Client: Which surface of the DUF433 domain-containing protein from Cyanophyceae does this antibody Fv cover?

Target: MNAKLVESLVQAIESLPPEDYALFQEQLATRSVQKTPGVCGGHARIRSTRIPIWTLISLQHQGADDNELLHNFPGLTPSDLTVARAYYASHAEEIDSAIADIHDSEVPGEEEKTSQILTITQN

Starting Fv: VH: QVQLVQSGAEVKKPGASVKVSCETSGYTIENSGISWVRQAPGHGLEWMGWILFEYGYKNYAQKLQGRVTMTTDTSTSTAYMELRSLRSDDTAVYYCARAEFVTGLLYYWGQGTLVTVSS VL: DIQMTQSPSSVSASVGDRVTITCRASQGISNKLAWFQHKPGKAPKLLIYAASKLFSGVPSRFSGSGSGTDFTLTISSLQPEDFATYYCQQTYSRSLTFGQGTRLEIK

The predicted pose of the binder on its target:
């Protein structure tokens, strides 16, 4: 823990003009969740990590508590889990769709179903 | 074609350790998990634990906590299960199986590895 | 851990018979149940998932039903290749526990 660095940052933030402080807060919020084409399939992810929000939510649905998640994802913080839950609360359809898409692509026989559909369509 | 190929049979003495490998091929390993399941002679299937390839996320059967370590090597698409402080009742066939990430469903299995623990 | 209890422990039956095997979970698991067939010297094979959905390539004589805590596997007309041990497995939690198994033997 670097208390002198933290105090310096707080003093810098407190000295911002009102417009710059508002910009700082906005930029901090938009960095908490990112969507980047080609990263994690474009899905919402925690900060600049490779940890999708859908991954965290899926594990929570399967019974993982916060301690289990923090233990298994080095660098993940309690704040990240709060962000993930808040994002899910306001974007449930997006996250549920991502979970369903992963499940559908891994369900046994999905390749067979696609082949059967094409055969039927050609008739 | 999805394949899981396990390391060969092993004979161990009580108190030793064994490390079984499971090399996977024919699918993308991102967000992919491997479960380990064993069957002792005359007994049913026993789930041992699960590991997610990309993150090393793992969960062990409570009975085996402290004796089992599961790891992965993404560069070789290989999962490992190490069981320590072996006892005679650890004699079993050990299977790896691809676990569907969302449900844990086990639809692709390795061929099994016999581990015999005897004096 | 969620405990899975199968009954019966073994069944003697003849080719052509209808066989029913049951599985009970120690808590509600919705439809998160799979059935496996296991023959000596071979890896287990998935038959049924989500309580009632037939895995690709599994004969239609196999069917599953149930939800919550009580589940059933039915083989409508036994074939010689169906003599094996059958296991249920809950897929509700990540501690994927199996039932103790049901041995299906030739009468």
């Amino acid at each position: 823990m670097n208390a002198k660095l933290v105090e310096s940052l707080v003093q810098a933030i407190e000295s911002l003009p009102p417009e710059d402080y508002a910009l700082f807060q906005e930029q901090l919020a938009t960095r908490s969740v990112q969507k980047t084409p080609g990263v994690c399939g474009g899905h919402a992810r925690i900060r600049s990590t490779r940890i999708p929000i859908w991954t965290l939510i899926s594990l929570q649905h399967q019974g993982a508590d916060d301690n289990e998640l923090l233990h298994n994802f080095p660098g993940l913080t309690p704040s990240d889990l709060t962000v993930a839950r808040a994002y899910y609360a306001s974007h449930a359809e997006e996250i549920d769709s991502a979970i369903a898409d992963i499940h559908d692509s891994e369900v046994p026989g999905e390749e067979e179903k696609t082949s059967q559909i094409l055969t039927i369509t050609q008739n | 074609q999805v394949q899981l190929v396990q390391s060969g049979a092993e004979v161990k003495k009580p108190g030793a350790s064994v490390k079984v490998s499971c090399e996977t091929s024919g699918y993308t390993i991102e967000n992919s998990g491997i479960s380990w399941v064993r069957q002792a002679p005359g007994h049913g299937l026993e789930w041992m634990g699960w590991i997610l390839f990309e993150y090393g996320y793992k969960n062990y059967a409570q009975k085996l906590q402290g004796r089992v370590t599961m790891t992965t090597d993404t560069s070789t698409s290989t999962a490992y299960m190490e069981l320590r402080s072996l006892r005679s009742d650890d004699t079993a066939v050990y299977y790896c199986a691809r676990a569907e990430f969302v449900t844990g469903l086990l639809y692709y299995w390795g061929q099994g590895t016999l581990v015999t623990v005897s004096s | 851990d969620i405990q899975m209890t199968q009954s019966p422990s073994s069944v003697s039956a003849s080719v052509g018979d209808r066989v029913t095997i049951t599985c009970r979970a120690s808590q509600g698991i919705s439809n998160k149940l799979a059935w496996f067939q296991h023959k000596p010297g071979k890896a287990p094979k998935l038959l049924i998932y989500a309580a009632s959905k037939l895995f690709s390539g599994v004969p239609s004589r196999f069917s599953g039903s149930g939800s919550g805590t009580d589940f059933t596997l039915t083989i409508s007309s036994l074939q010689p290749e169906d003599f094996a041990t059958y296991y249920c497995q809950q897929t509700y939690s990540r501690s994927l526990t199996f039932g103790q198994g049901t041995r299906l033997e030739i009468k």

Consultant: A mostly helical patch, with hydrophobic W54, L59 and F73 among polar Q62, E68, N72 and E106. Binder residues carry VH or VL, numbered sequentially along each chain; unprefixed residues are the target's. All structures and outcomes here are computed, not measured.

Client: What does the first round, VH Y57P + VH Y107M + VL Y49F, do?

Consultant: Computed binding goes down sharply, and no reliable pose emerges. VH Y57 originally lies against L59, L69 and F73 and hydrogen-bonds to E68. Proline can do little of that, though the other replacements may contribute.

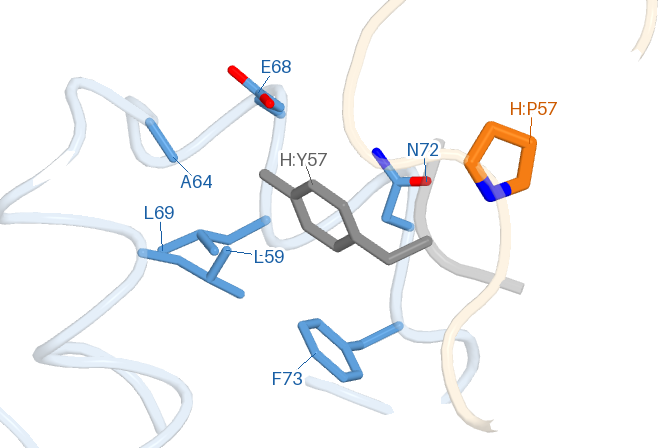
VH Y57P near L59, E68 and F73, overlaid on the earlier pose, with the old side chain gray, the new orange and target residues blue. Dashes in these pictures mark polar contacts in a single prediction; some don't hold up in repeat predictions, and the text doesn't count them.

Client: And VH G56Y + VH F101M + VH Y107D?

Consultant: It is a much poorer predicted binder, with no dependable placement. Possible costs include removing VH F101's ring from W54, T55 and L59, and putting aspartate near acidic E106.

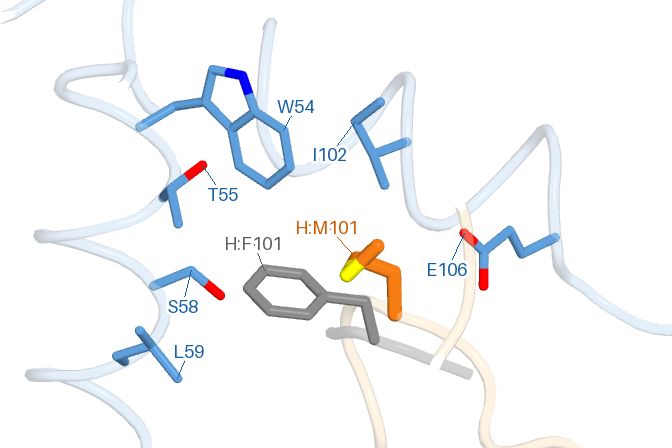
VH F101M near W54, T55 and L59, overlaid on the earlier pose.

Client: What about VH Y55W + VH Y107E + VL R94W?

Consultant: The calculation disfavors it, leaving the pose uncertain. Tryptophan lacks the hydroxyl that VH Y55 offers R50's backbone, and glutamate might repel E106.

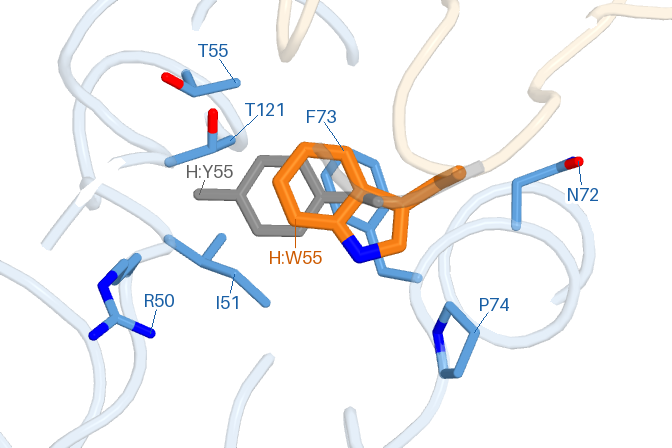
VH Y55W near R50, I51 and F73.

Client: How does VH Y57L + VL R94L fare?

Consultant: Computed binding falls steeply, without a trustworthy pose. Leucine keeps VH 57 hydrophobic but cannot hydrogen-bond to E68; the arginine resting on Q62 goes too.

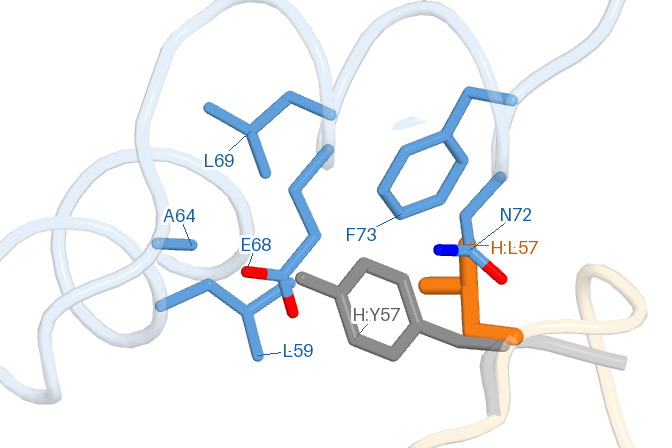
VH Y57L near L59, E68 and F73, overlaid on the earlier pose.

Client: And VH K58Q + VL Y49T + VL R94Y?

Consultant: This is strongly disfavored by the calculation. The original residues meet N72, V107 and Q62 respectively, but with the new pose unresolved, the cause is unclear.

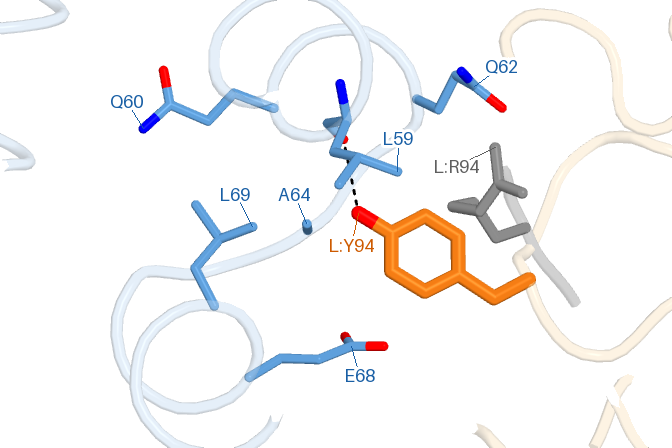
VL R94Y near Q62, A64 and E68.

Client: What happens with VH K58T + VH G104R?

Consultant: Computed binding goes up greatly, making this the current lead. VH T58 keeps the backbone hydrogen bond to N72, while VH R104 reaches Q62, where glycine made no steady contact. VH V102 and VH T103 gain hydrogen bonds to E106, as VH E100 leaves H103 and VH V102 loses its bond to Q62. This CDR-H3 rearrangement may explain the gain, but neither replacement is tested alone.

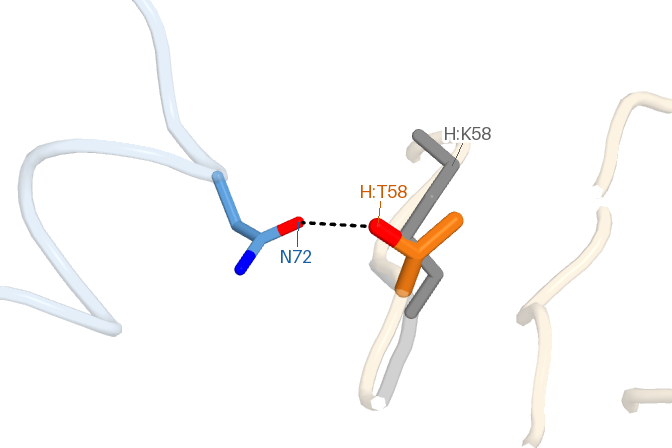
VH K58T beside N72.

Client: What about VH T58K + VL R94K?

Consultant: It is a poorer predicted binder than the current lead. The N72 bond survives. VL K94 preserves arginine's salt bridge to E68 and backbone bond to Q62, but loses its packing against Q62, G63 and A64, so charge alone may not suffice.

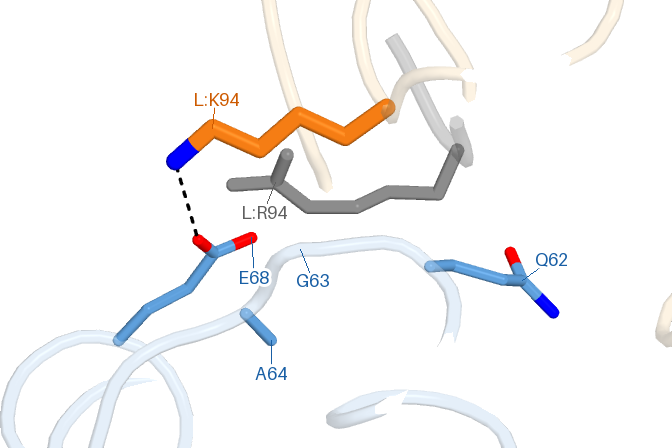
VL R94K near Q62, G63, A64 and E68.

Client: And VH Y107M + VL K53P?

Consultant: Computed binding is essentially unchanged, so the lead stays. Methionine rests on P108 as tyrosine did, and VL K53's salt bridge to E110 disappears. Both the ring and the bridge seem dispensable here.

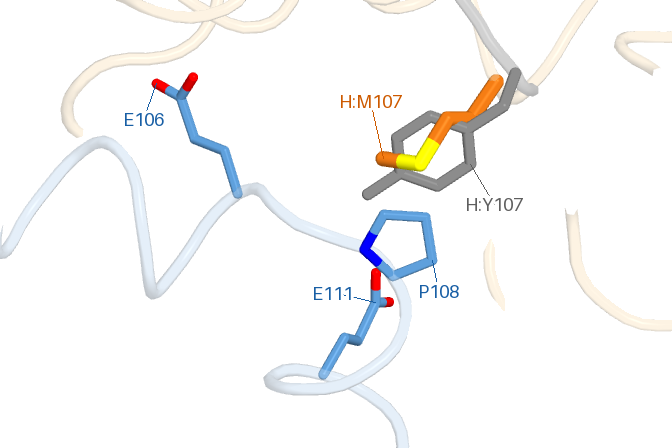
VH Y107M near E106 and P108.

Client: How about VH Y57F + VH F101L + VH T103S?

Consultant: The calculation disfavors them. VH F57 retains L59, N72 and F73 but loses L69 and, lacking a hydroxyl, the E68 bond. VH L101 loses T55, and VH S103 still bonds to E106 but no longer packs against it. These smaller side chains probably fit less snugly.

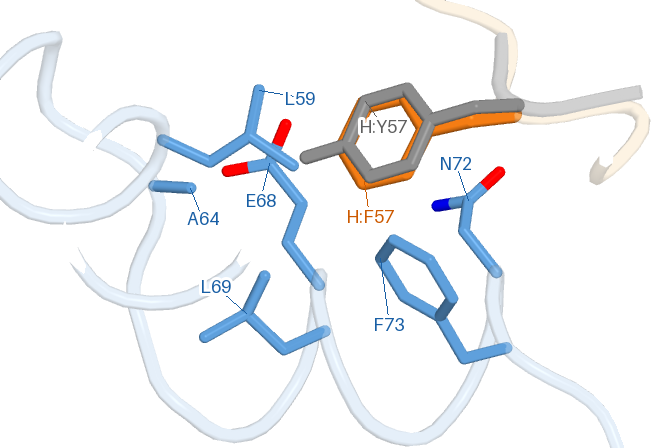
VH Y57F near L59, E68, L69 and F73.

Client: What does VH F101W + VH R104S + VH Y107V give?

Consultant: A far poorer predicted binder, with no convincing pose. Tryptophan may crowd the site by W54 and L59, while serine gives up arginine's reach toward Q62.

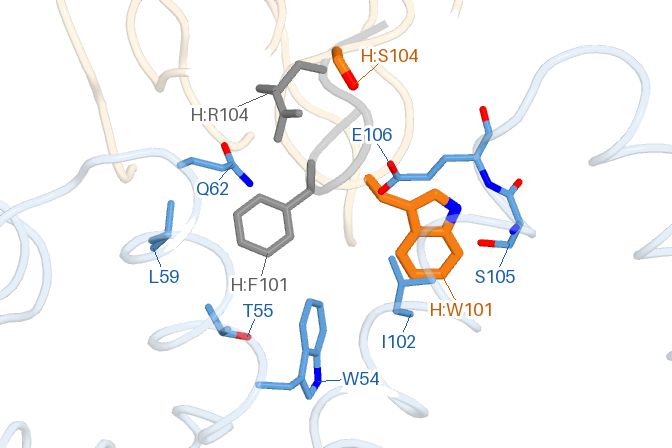
VH F101W + VH R104S near W54, L59 and Q62, overlaid on the earlier pose.

Client: And VH W50M + VH F101Y + VL F55V?

Consultant: Computed binding drops markedly. VH Y101 keeps W54 and T55 but loses L59 and the backbone bond to Q62, perhaps because its hydroxyl fits badly. VH M50 also loses L59, and VL V55 loses P108.

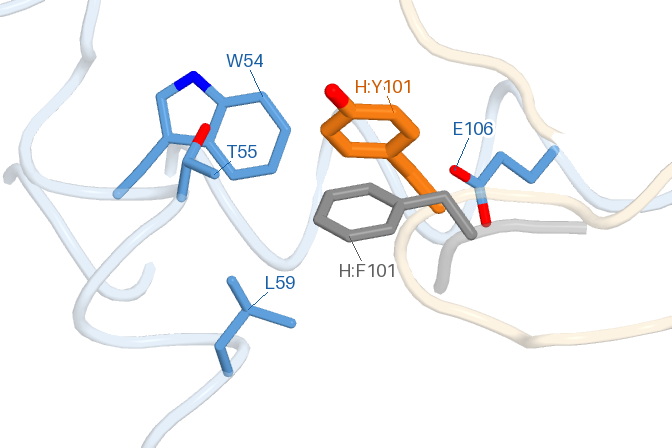
VH F101Y near W54, T55 and L59.

Client: What about VH Y57T + VH Y107K?

Consultant: The pair is heavily disfavored by the calculation and cannot be placed reliably. Threonine is probably too short to bridge E68 and the hydrophobic patch as tyrosine does; lysine's effect near P108 is unknown.

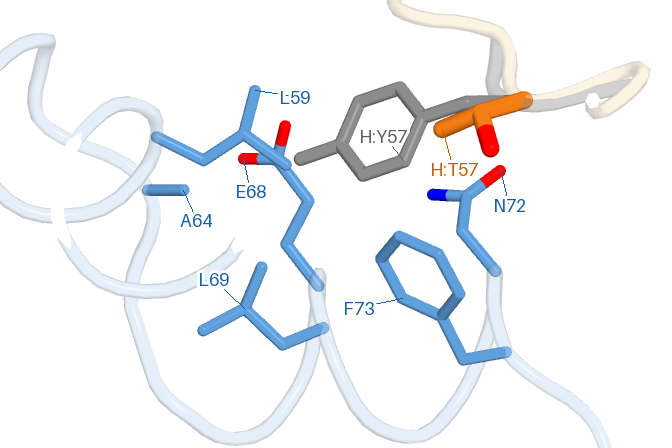
VH Y57T near L59, E68 and F73, overlaid on the earlier pose.

Client: How does VH V102I + VL T91Y fare?

Consultant: It is a better predicted binder and becomes the current lead. Isoleucine keeps valine's contacts with target I99, I102 and H103 and adds packing on E106, plausibly filling the site better. VL 91 has no steady target contact either way but could act indirectly. Elsewhere, VH N59 gains a hydrogen bond to E68, VH W50 leaves L59, and VL R94 loses its backbone bond to Q62.

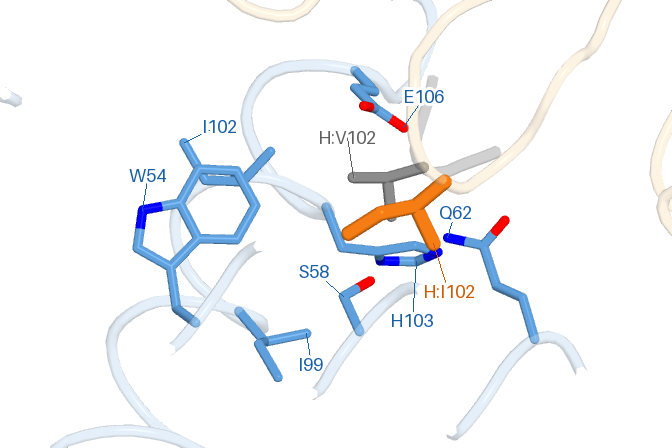
VH V102I near target I99, I102, H103 and E106.

Client: And VH Y55F + VH F101P?

Consultant: Computed binding goes far down, and the pose is undetermined. Phenylalanine cannot hydrogen-bond to R50, while proline removes both the ring against W54 and a backbone hydrogen-bond donor.

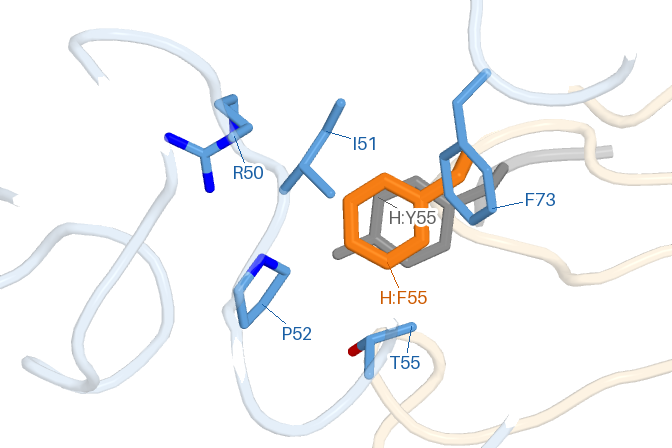
VH Y55F near R50, I51 and F73.

Client: What happens with VH T58K + VH E100D?

Consultant: The calculation strongly disfavors it. Lysine keeps the backbone bond to N72 but loses a side-chain bond that threonine makes in this lead. Glutamate packed against E106; aspartate puts negative charge close to it. The pose shifts, and VH F101 and VH I102 lose their backbone bonds to E106, possibly through repulsion.

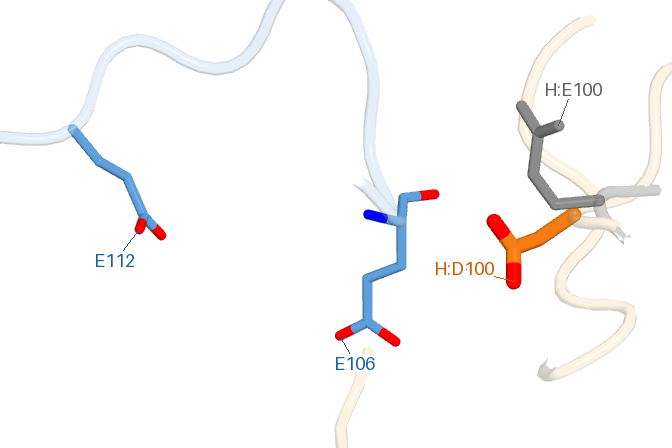
VH E100D near E106 and E112.

Client: And VH Y55F + VH N59T + VH Y107V?

Consultant: This is a poorer predicted binder. VH F55 packs against I51, P52, T55 and F73 but forfeits the R50 bond, VH T59 only grazes E68, and VH V107 loses a marginal E106 contact. Extra packing apparently cannot offset the missing hydrogen bonds.

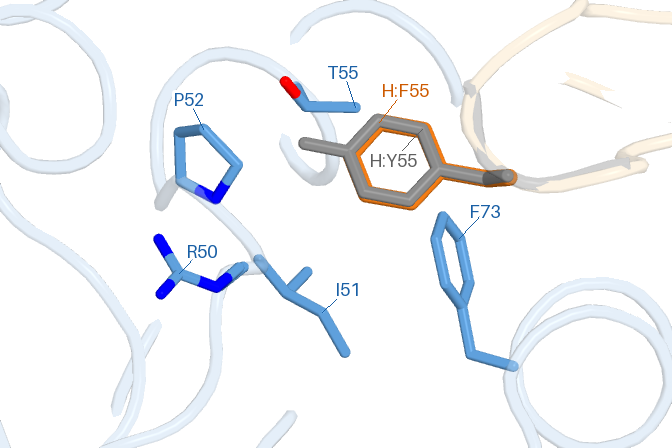
VH Y55F near R50, I51, P52 and F73.

Client: What about VH T28D + VH I29V + VH E100G?

Consultant: Computed binding goes up, and all are carried forward. VH 28 and VH 29 have no steady target contact before or after. Glycine merely brushes E106, where glutamate packed, so removing an acid beside an acid is a plausible but unisolated explanation.

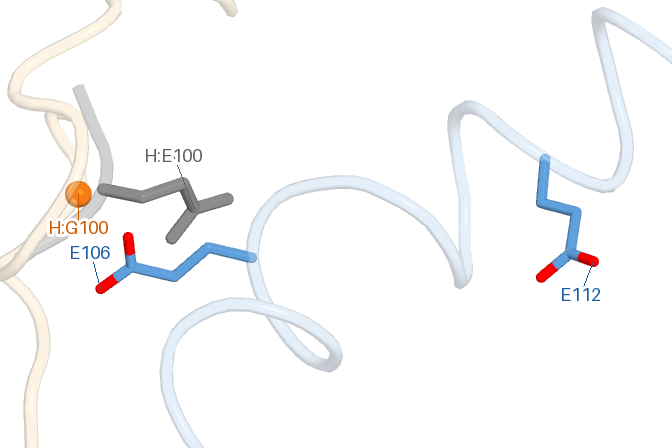
VH E100G near E106 and E112.

Client: Which design is best overall?

Consultant: That one, a far better predicted binder than the start, with a confidently modelled interface. It carries VH T28D + VH I29V + VH K58T + VH E100G + VH V102I + VH G104R + VL T91Y.

Final Fv: VH: QVQLVQSGAEVKKPGASVKVSCETSGYDVENSGISWVRQAPGHGLEWMGWILFEYGYTNYAQKLQGRVTMTTDTSTSTAYMELRSLRSDDTAVYYCARAGFITRLLYYWGQGTLVTVSS VL: DIQMTQSPSSVSASVGDRVTITCRASQGISNKLAWFQHKPGKAPKLLIYAASKLFSGVPSRFSGSGSGTDFTLTISSLQPEDFATYYCQQYYSRSLTFGQGTRLEIK

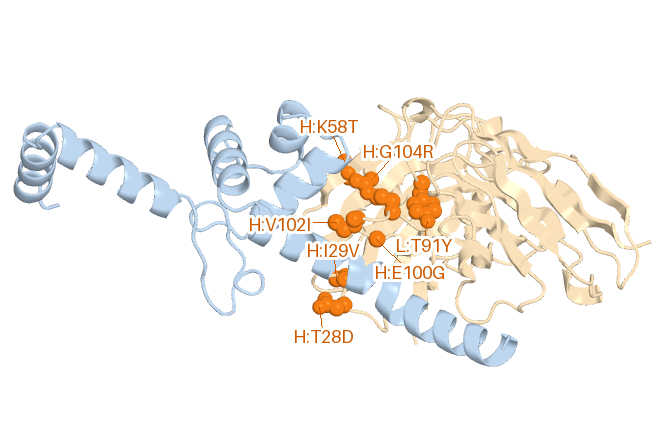
The final complex, with the target pale blue, the binder pale orange and side chains differing from the start as orange spheres.

Client: So what does this target want?

Consultant: The predictions favor aromatic anchors supported by hydrogen bonds: tyrosine at VH 55 for R50's backbone, tyrosine at VH 57 for E68 and the L59, L69 and F73 patch, and phenylalanine at VH 101 against W54, T55 and L59. Around them, they favor VH T58 at N72, VH N59 and VL R94 at E68, hydrophobic VH I102 against target I102 and H103, VH T103 bonding to E106, and VH R104 at Q62.

They argue against replacing the anchors, even with similar rings, swapping out VL R94, restoring lysine at VH 58, or placing acids near E106. Because replacements always come in groups, each individual preference remains an inference.